User: Which surface does this nanobody cover on its target, an HPr domain-containing protein from Collinsella?

Target: MIKFQHLIEAEEGLHARPVADVAYTLNKCSSDVQITFNGKTASGRDLMEMLGLNANKGDLIDVLIVGGNEEETKEALLKVLP

Starting nanobody: DVQLVESGGGLVQAGGSLGLSCAASGTIFNLFGMGWYRQAPGKQREMVATSYPRGIINYADSAKGRFTISRDNAKNTVYLQMNSLKPEDTAVYYCNYIQLNARLRLTEYWGQGTQVTVSS

Structure prediction before any mutation:
Amino acid sequence: MIKFQHLIEAEEGLHARPVADVAYTLNKCSSDVQITFNGKTASGRDLMEMLGLNANKGDLIDVLIVGGNEEETKEALLKVLP
Amino acid sequence: DVQLVESGGGLVQAGGSLGLSCAASGTIFNLFGMGWYRQAPGKQREMVATSYPRGIINYADSAKGRFTISRDNAKNTVYLQMNSLKPEDTAVYYCNYIQLNARLRLTEYWGQGTQVTVSS
């Protein structure tokens, strides 16, 4: 499994566009991805759970990648995370 | 196509209140989200408040406790009640309307913007 933290740098935060891009990207990957912020956990494939995290610019999110091609999933995810 | 019309902007003293509204008209399908963004001179546009299905509402830290977003789905209208206004809230406020298709692709519509000016 792969674990890392990601700093939200986008001024608009983890809003609908990057959340949709993450879900679209993960639908092409074999890994399970969970994102945790402020005690809430979301599946990266679930737009509503991801939006419910309410992560904004300057917030650190915790990313967990399990199974499949984990390194490939991490590389793809880093291209769409805000 | 969807058209968005904002109203409610204007000049107000610091500490005052304003209510914004944004009515969506036209061909409205697959409504996913509605929201308010703002852009001050020389700055990037930032999120203020967004409303999504299942009661998910996000606020910028600068808006929490002072601003309230609400929506009337029957009228395809989103509102922003702004209380305890500060000079730093001065900006053009834009309405945002989001449609999401089955392939998880967004179509976004933006209003023309309404000026909010808060004097000290």
């Amino acid at each position: 499994m792969i674990k890392f933290q990601h700093l939200i740098e986008a001024e608009e935060g983890l809003h609908a566009r990057p959340v949709a891009d993450v879900a679209y990207t993960l639908n092409k990957c074999s890994s399970d991805v969970q994102i945790t912020f402020n005690g809430k956990t979301a599946s990266g494939r679930d737009l509503m759970e991801m939006l419910g995290l309410n992560a904004n610019k300057g917030d650190l999110i915790d990313v967990l990648i399990v199974g499949g091609n984990e390194e490939e999933t991490k590389e793809a995810l880093l291209k769409v995370l805000p | 196509d969807v058209q968005l019309v904002e109203s409610g902007g204007g000049l107000v003293q610091a500490g005052g209140s304003l209510g914004l509204s944004c009515a969506a008209s036209g061909t409205i399908f697959n409504l996913f989200g509605m929201g308010w963004y703002r852009q001050a001179p020389g700055k990037q546009r930032e999120m203020v408040a967004t409303s999504y299905p299942r009661g998910i509402i996000n606020y910028a830290d600068s808006a929490k406790g002072r601003f309230t977003i609400s929506r009337d789905n029957a009228k395809n209208t989103v509102y922003l009640q702004m209380n305890s206004l500060k000079p730093e809230d001065t900006a053009v406020y834009y309405c945002n309307y989001i449609q999401l298709n089955a392939r998880l692709r967004l179509t976004e519509y933006w209003g023309q913007g309404t000026q909010v000016t808060v004097s000290s």

Advisor: It covers a largely nonpolar helical patch around target Ala16, Leu47, Met48 and Leu51, bordered by Arg17, Tyr24 and loops carrying Glu12 and Asn54. Numbering is sequential along each chain. All structures and outcomes here are computed, not measured, and may be mistaken.

User: Binder Leu106 in CDR3 rests against target Ala16 and Arg17. What does leucine 106 to valine do?

Advisor: Computed binding goes down. No reliable pose emerges, but the shorter valine may reach that helix less well.

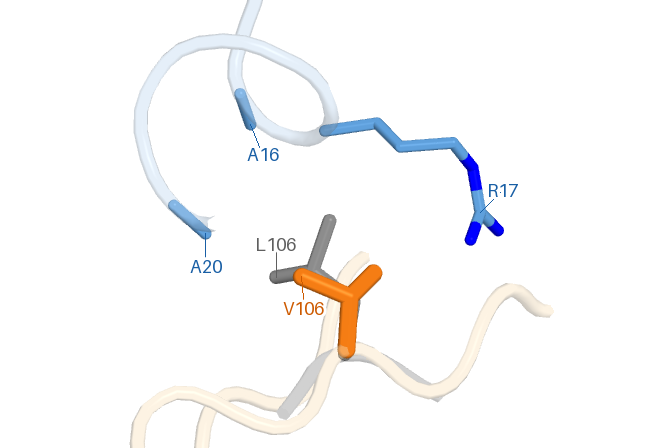
Leucine 106 to valine is overlaid on the earlier pose, with the old side chain gray, the new one orange, and target Ala16, Arg17 and Ala20 blue. Only one of the repeated predictions is pictured each time, with dashes for its possible hydrogen bonds; a bond that most other predictions lack is treated as absent in the text.

User: What about phenylalanine 32 to leucine with leucine 104 to serine? Phe32 in CDR1 touches target Met48 and Leu51, and Leu104 touches target Ala23 and Leu47.

Advisor: The pair sends computed binding down, with no dependable pose. Both swaps remove nonpolar surface, so either could be responsible.

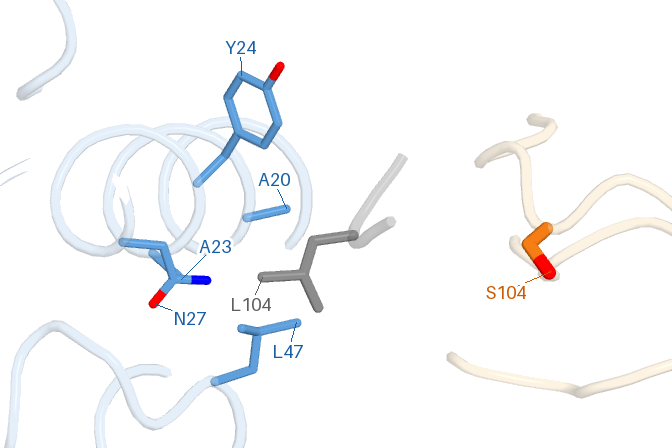
Leucine 104 to serine is overlaid on the earlier pose near target Ala23, Tyr24 and Leu47.

User: And phenylalanine 32 to methionine with leucine 100 to glycine? Leu100 meets target Leu47, beside the patch under Phe32.

Advisor: Computed binding stays about level, and the starting design remains the current lead. The nanobody sits differently: Met32 grazes target Asp32 and Val66, and Gly100 has no lasting contact. This step therefore says little about what the original site tolerates.

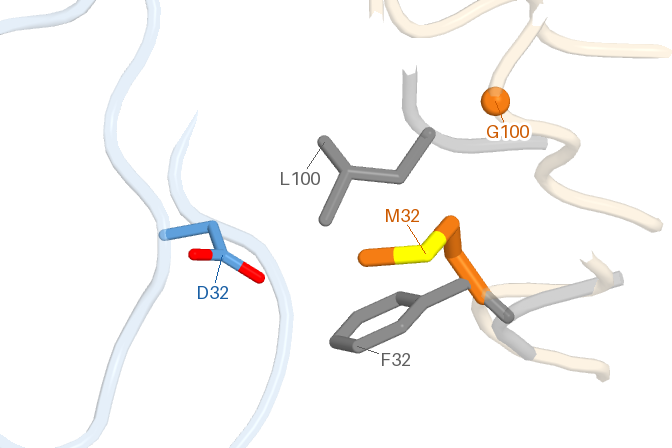
Phenylalanine 32 to methionine and leucine 100 to glycine appear with target Asp32, the old binder overlaid on the new pose.

User: Pro53 in CDR2 lies against target Met48, and Ile98 in CDR3 brushes target Ala16. How do proline 53 to tyrosine and isoleucine 98 to arginine fare?

Advisor: Computed binding goes down, and the pose is uncertain. Losing proline may reshape the loop, or arginine may bring charge into nonpolar surroundings.

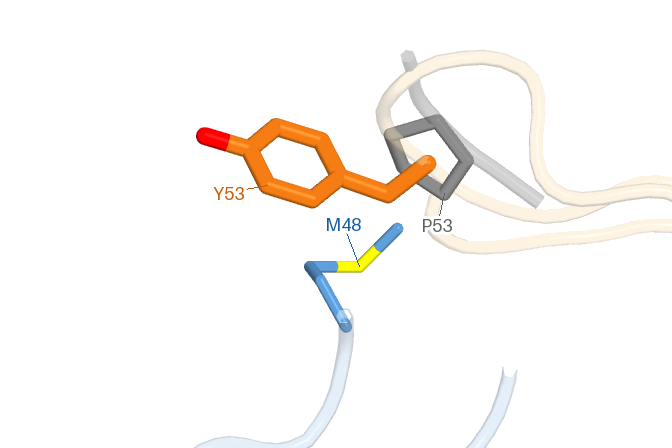
Proline 53 to tyrosine is overlaid on the earlier pose beside target Met48.

User: Binder Tyr52 contacts target Ala16 and Leu51 and hydrogen-bonds to the Ala16 backbone. What about tyrosine 52 to phenylalanine, plus proline 53 to isoleucine over target Met48?

Advisor: Together they take computed binding down, without a settled pose. Phenylalanine lacks the hydroxyl that probably makes that bond, though the proline swap could matter as much.

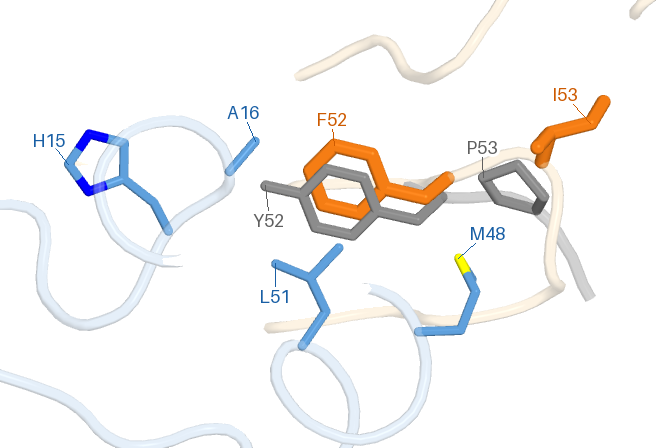
Tyrosine 52 to phenylalanine and proline 53 to isoleucine are overlaid on the earlier pose near target Ala16, Met48 and Leu51.

User: The backbone of Tyr59 in CDR2 hydrogen-bonds to target Asn56. What follows from tyrosine 59 to glutamine?

Advisor: Computed binding goes up, making this the current lead. The backbone now bonds to target Asn54. Glutamine may help indirectly, by letting this stretch settle differently against the target loop.

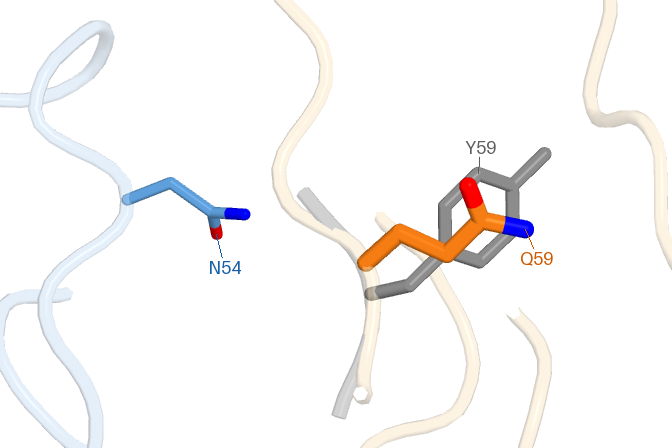
Tyrosine 59 to glutamine is shown beside target Asn54.

User: How about proline 53 to leucine with leucine 104 to phenylalanine? Pro53 touches target Met48, and Leu104 now touches target Ala23, Tyr24 and Leu47.

Advisor: Computed binding goes down sharply, with no trustworthy pose. An altered CDR2 shape or crowding at position 104 could explain it.

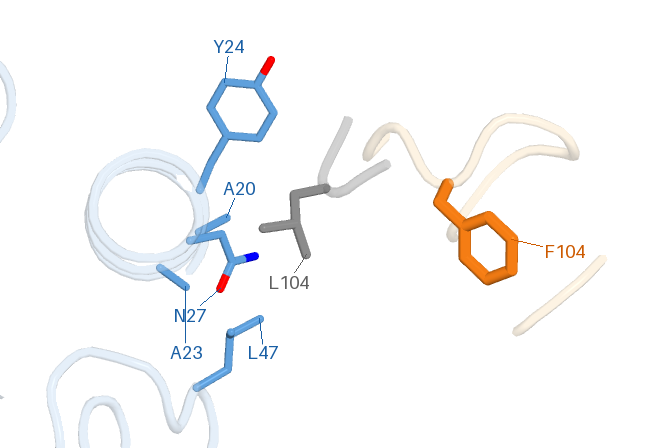
Leucine 104 to phenylalanine is overlaid on the earlier pose near target Ala23, Tyr24 and Leu47.

User: Ile56 in CDR2 nestles against target Met48, Leu51 and Gly52. What does isoleucine 56 to tyrosine do?

Advisor: This swap drives computed binding far down. The new contacts are uncertain, but a long ring with a polar tip may not fit so close to the helix.

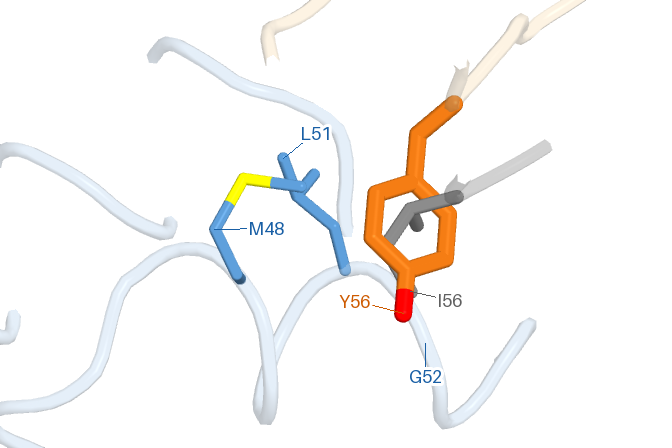
Isoleucine 56 to tyrosine is shown with target Met48, Leu51 and Gly52.

User: And arginine 54 to lysine, where the CDR2 arginine leans on target Met48?

Advisor: Computed binding goes down steeply although the charge is kept. No clear pose emerges, and the contacts do not explain so large a loss.

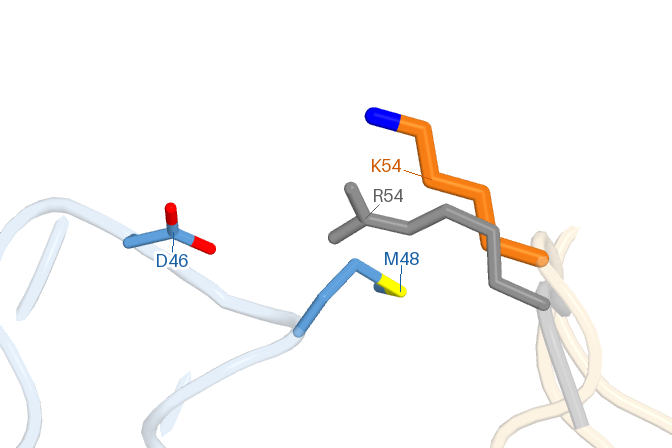
Arginine 54 to lysine is shown near target Asp46 and Met48.

User: What about proline 53 to alanine with leucine 106 to serine? The proline covers target Met48, and the leucine target Ala16 and Arg17.

Advisor: Computed binding goes a long way down, leaving the pose unresolved. Both swaps shrink nonpolar side chains and plausibly cost packing, but their effects cannot be separated.

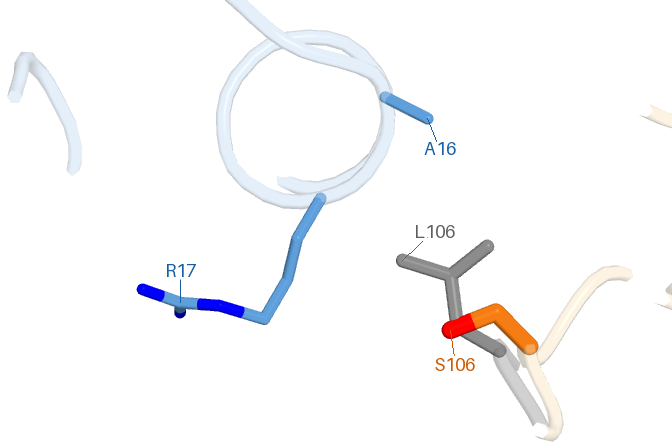
Leucine 106 to serine is overlaid on the earlier pose beside target Ala16 and Arg17.

User: Asn58 in CDR2 only skims target Leu14, His15, Leu51 and Asn54. What if asparagine 58 to histidine accompanies leucine 106 to valine, at target Ala16 and Arg17?

Advisor: Computed binding goes up, and both swaps join Gln59 in the current lead. His58 lies against target Gly13, Leu14, His15 and Asn54, and hydrogen-bonds to Asn56 and the backbones of Leu14 and Ala55. Binder Asp61 also gains a bond to target Asn56, while Val106 keeps only the Arg17 contact. Since the valine alone lowers computed binding in the starting design, the likelier contributor is histidine, whose polar ring can bridge the two target loops.

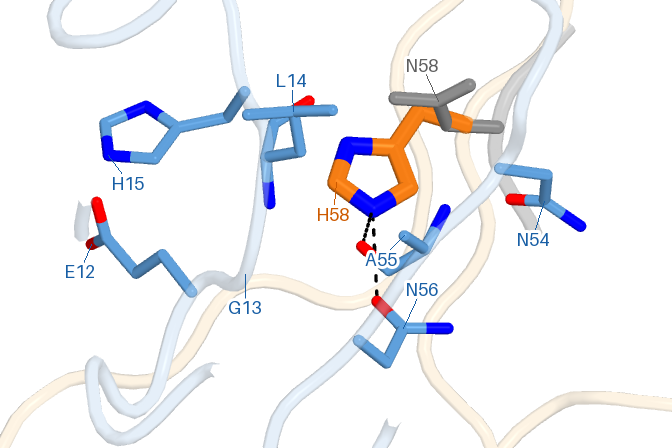
Asparagine 58 to histidine is shown among target Gly13, Leu14, His15, Asn54, Ala55 and Asn56.

User: What about histidine 58 to asparagine between those loops, with arginine 103 to glycine? Arg103 in CDR3 just grazes target Tyr24.

Advisor: That step brings computed binding down. Asn58 bonds to the target Leu14 and Leu51 backbones and touches Asn54, while Gly103 still grazes Tyr24. Binder Tyr37, in the framework, loses its packing against target Glu12, and Asp61 loses its bond. This fits a useful role for histidine, though glycine may also loosen CDR3.

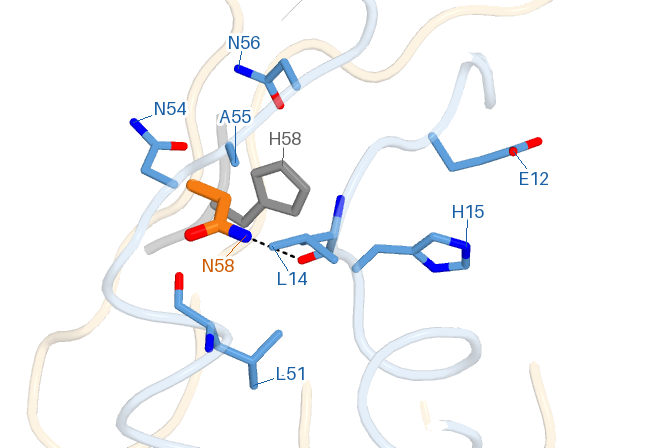
Histidine 58 to asparagine is shown with target Leu14, His15, Leu51 and Asn54.

User: Binder Arg54 touches target Met48, and the Gln59 backbone bonds to target Asn54 and Asn56. How do arginine 54 to lysine and glutamine 59 to phenylalanine fare?

Advisor: With this pair computed binding goes up, and both are carried forward. Lys54 stays on Met48, and Phe59 has no persistent target contact. Binder His58 gains a bond to the target Leu51 backbone and stops packing against Gly13, Leu14 and His15. Lysine alone fares badly in an earlier lead, so its effect seems to depend on its neighbors. The contacts do not clearly explain the gain.

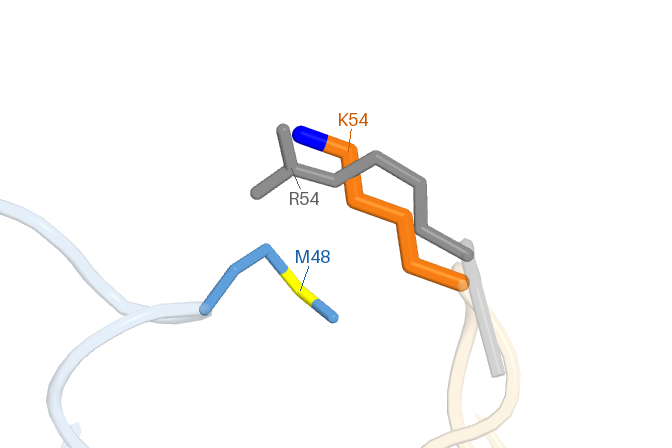
Arginine 54 to lysine is shown beside target Met48.

User: What about phenylalanine 32 to tryptophan with isoleucine 56 to valine? Both old residues touch target Met48 and Leu51, and Phe32 also reaches Ala16.

Advisor: Computed binding goes down. Both positions keep their partners and Trp32 adds target Leu47, but binder Lys54 leaves Met48. The larger ring may displace CDR2, or valine may fill its space less well.

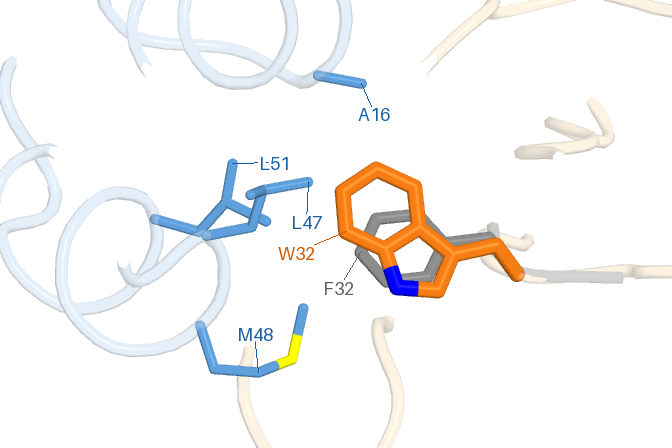
Phenylalanine 32 to tryptophan is shown with target Ala16, Leu47, Met48 and Leu51.

User: And leucine 104 to tryptophan alone, where leucine meets target Ala23, Tyr24 and Leu47?

Advisor: It sends computed binding far down. Tryptophan keeps those contacts and adds target Ala20 and Asn27, so touching more residues is no guarantee of a gain. The ring may be too bulky to sit comfortably between the helices.

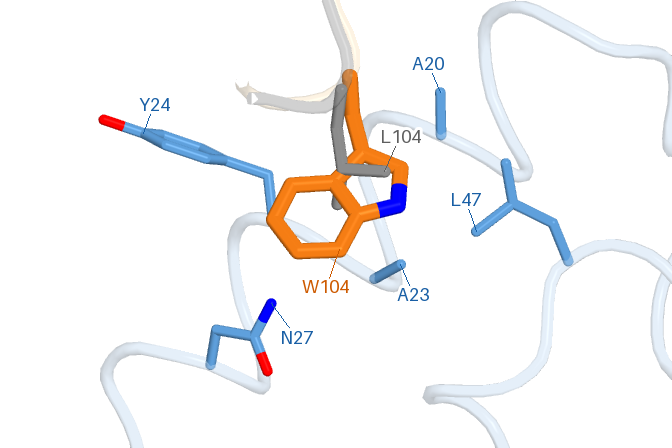
Leucine 104 to tryptophan is shown among target Ala20, Ala23, Tyr24, Asn27 and Leu47.

User: Binder Tyr52 and Ile98 both rest on target Ala16, with Tyr52 also bonding to its backbone and touching Leu51. What about tyrosine 52 to isoleucine with isoleucine 98 to tryptophan?

Advisor: Computed binding goes down heavily, and no convincing pose remains. Isoleucine cannot make a side-chain hydrogen bond, and tryptophan may crowd Ala16, so either could contribute.

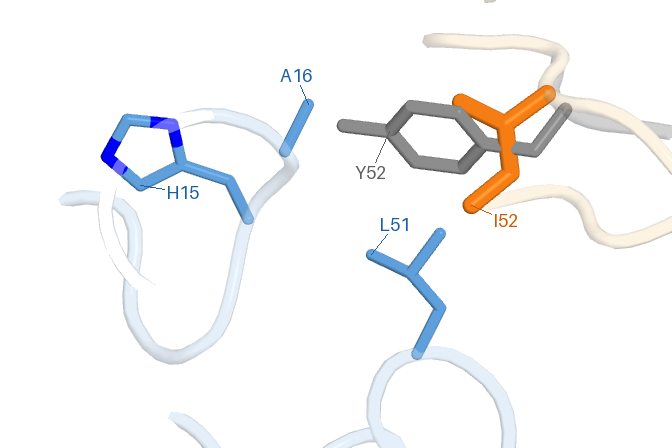
Tyrosine 52 to isoleucine is overlaid on the earlier pose near target His15, Ala16 and Leu51.

User: How about histidine 58 to serine with arginine 103 to tryptophan? His58 touches target Leu51 and bonds to its backbone, while Arg103 skims target Tyr24.

Advisor: Computed binding goes down by a wide margin. Ser58 bonds to target His15 instead, and Trp103 still only skims Tyr24. Binder Tyr37 loses a hydrogen bond to target Glu12, and Leu100 leaves target Leu47. Serine may be too small to stand in for the ring, although tryptophan could also disturb CDR3.

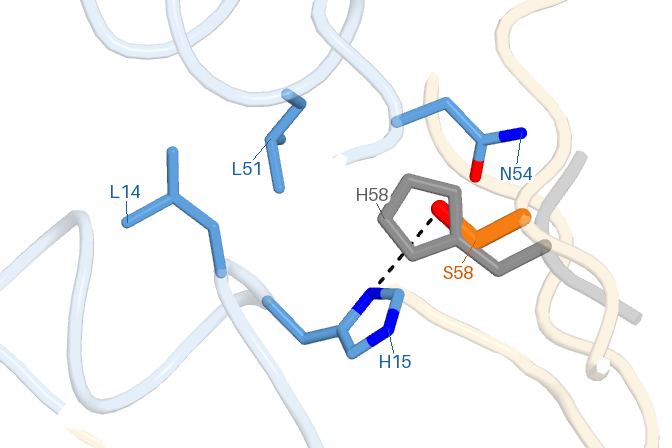
Histidine 58 to serine is shown with target Leu14, His15, Leu51 and Asn54.

User: Which design comes out best, and what does this target want from a binder?

Advisor: The best carries Lys54, His58, Phe59 and Val106, with computed binding far above the start and a confidently predicted interface.

Its sequence: DVQLVESGGGLVQAGGSLGLSCAASGTIFNLFGMGWYRQAPGKQREMVATSYPKGIIHFADSAKGRFTISRDNAKNTVYLQMNSLKPEDTAVYYCNYIQLNARLRVTEYWGQGTQVTVSS

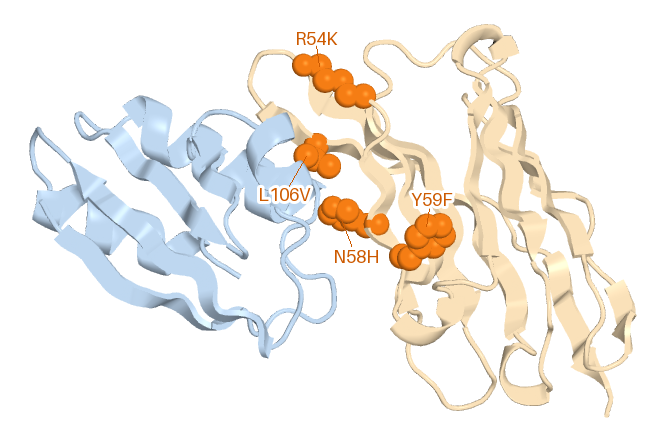
The whole complex shows the target in pale blue and the binder in pale orange, with side chains that differ from the start as orange spheres.

The predictions favor close nonpolar cover of target Ala16, Leu47, Met48 and Leu51, supplied by the binder's Phe32 ring, Pro53, and aliphatic Ile56, Ile98 and Leu100. They also favor a medium-sized side chain, leucine, at binder position 104 against target Ala23, Tyr24 and Leu47.

Around that core, the favored binder rings both pack and hydrogen-bond: Tyr52 to the target Ala16 backbone, His58 to the Leu51 backbone, and Tyr37 to Glu12. Binder Glu108 supplies a salt bridge to target Arg17. Lys54 and Val106 are favored only alongside other swaps, since each alone lowers computed binding.

The predictions argue against large aromatics at binder positions 56 and 104. Replacing Tyr52, Pro53 or His58 also looks unfavorable, though that evidence comes entirely from paired swaps.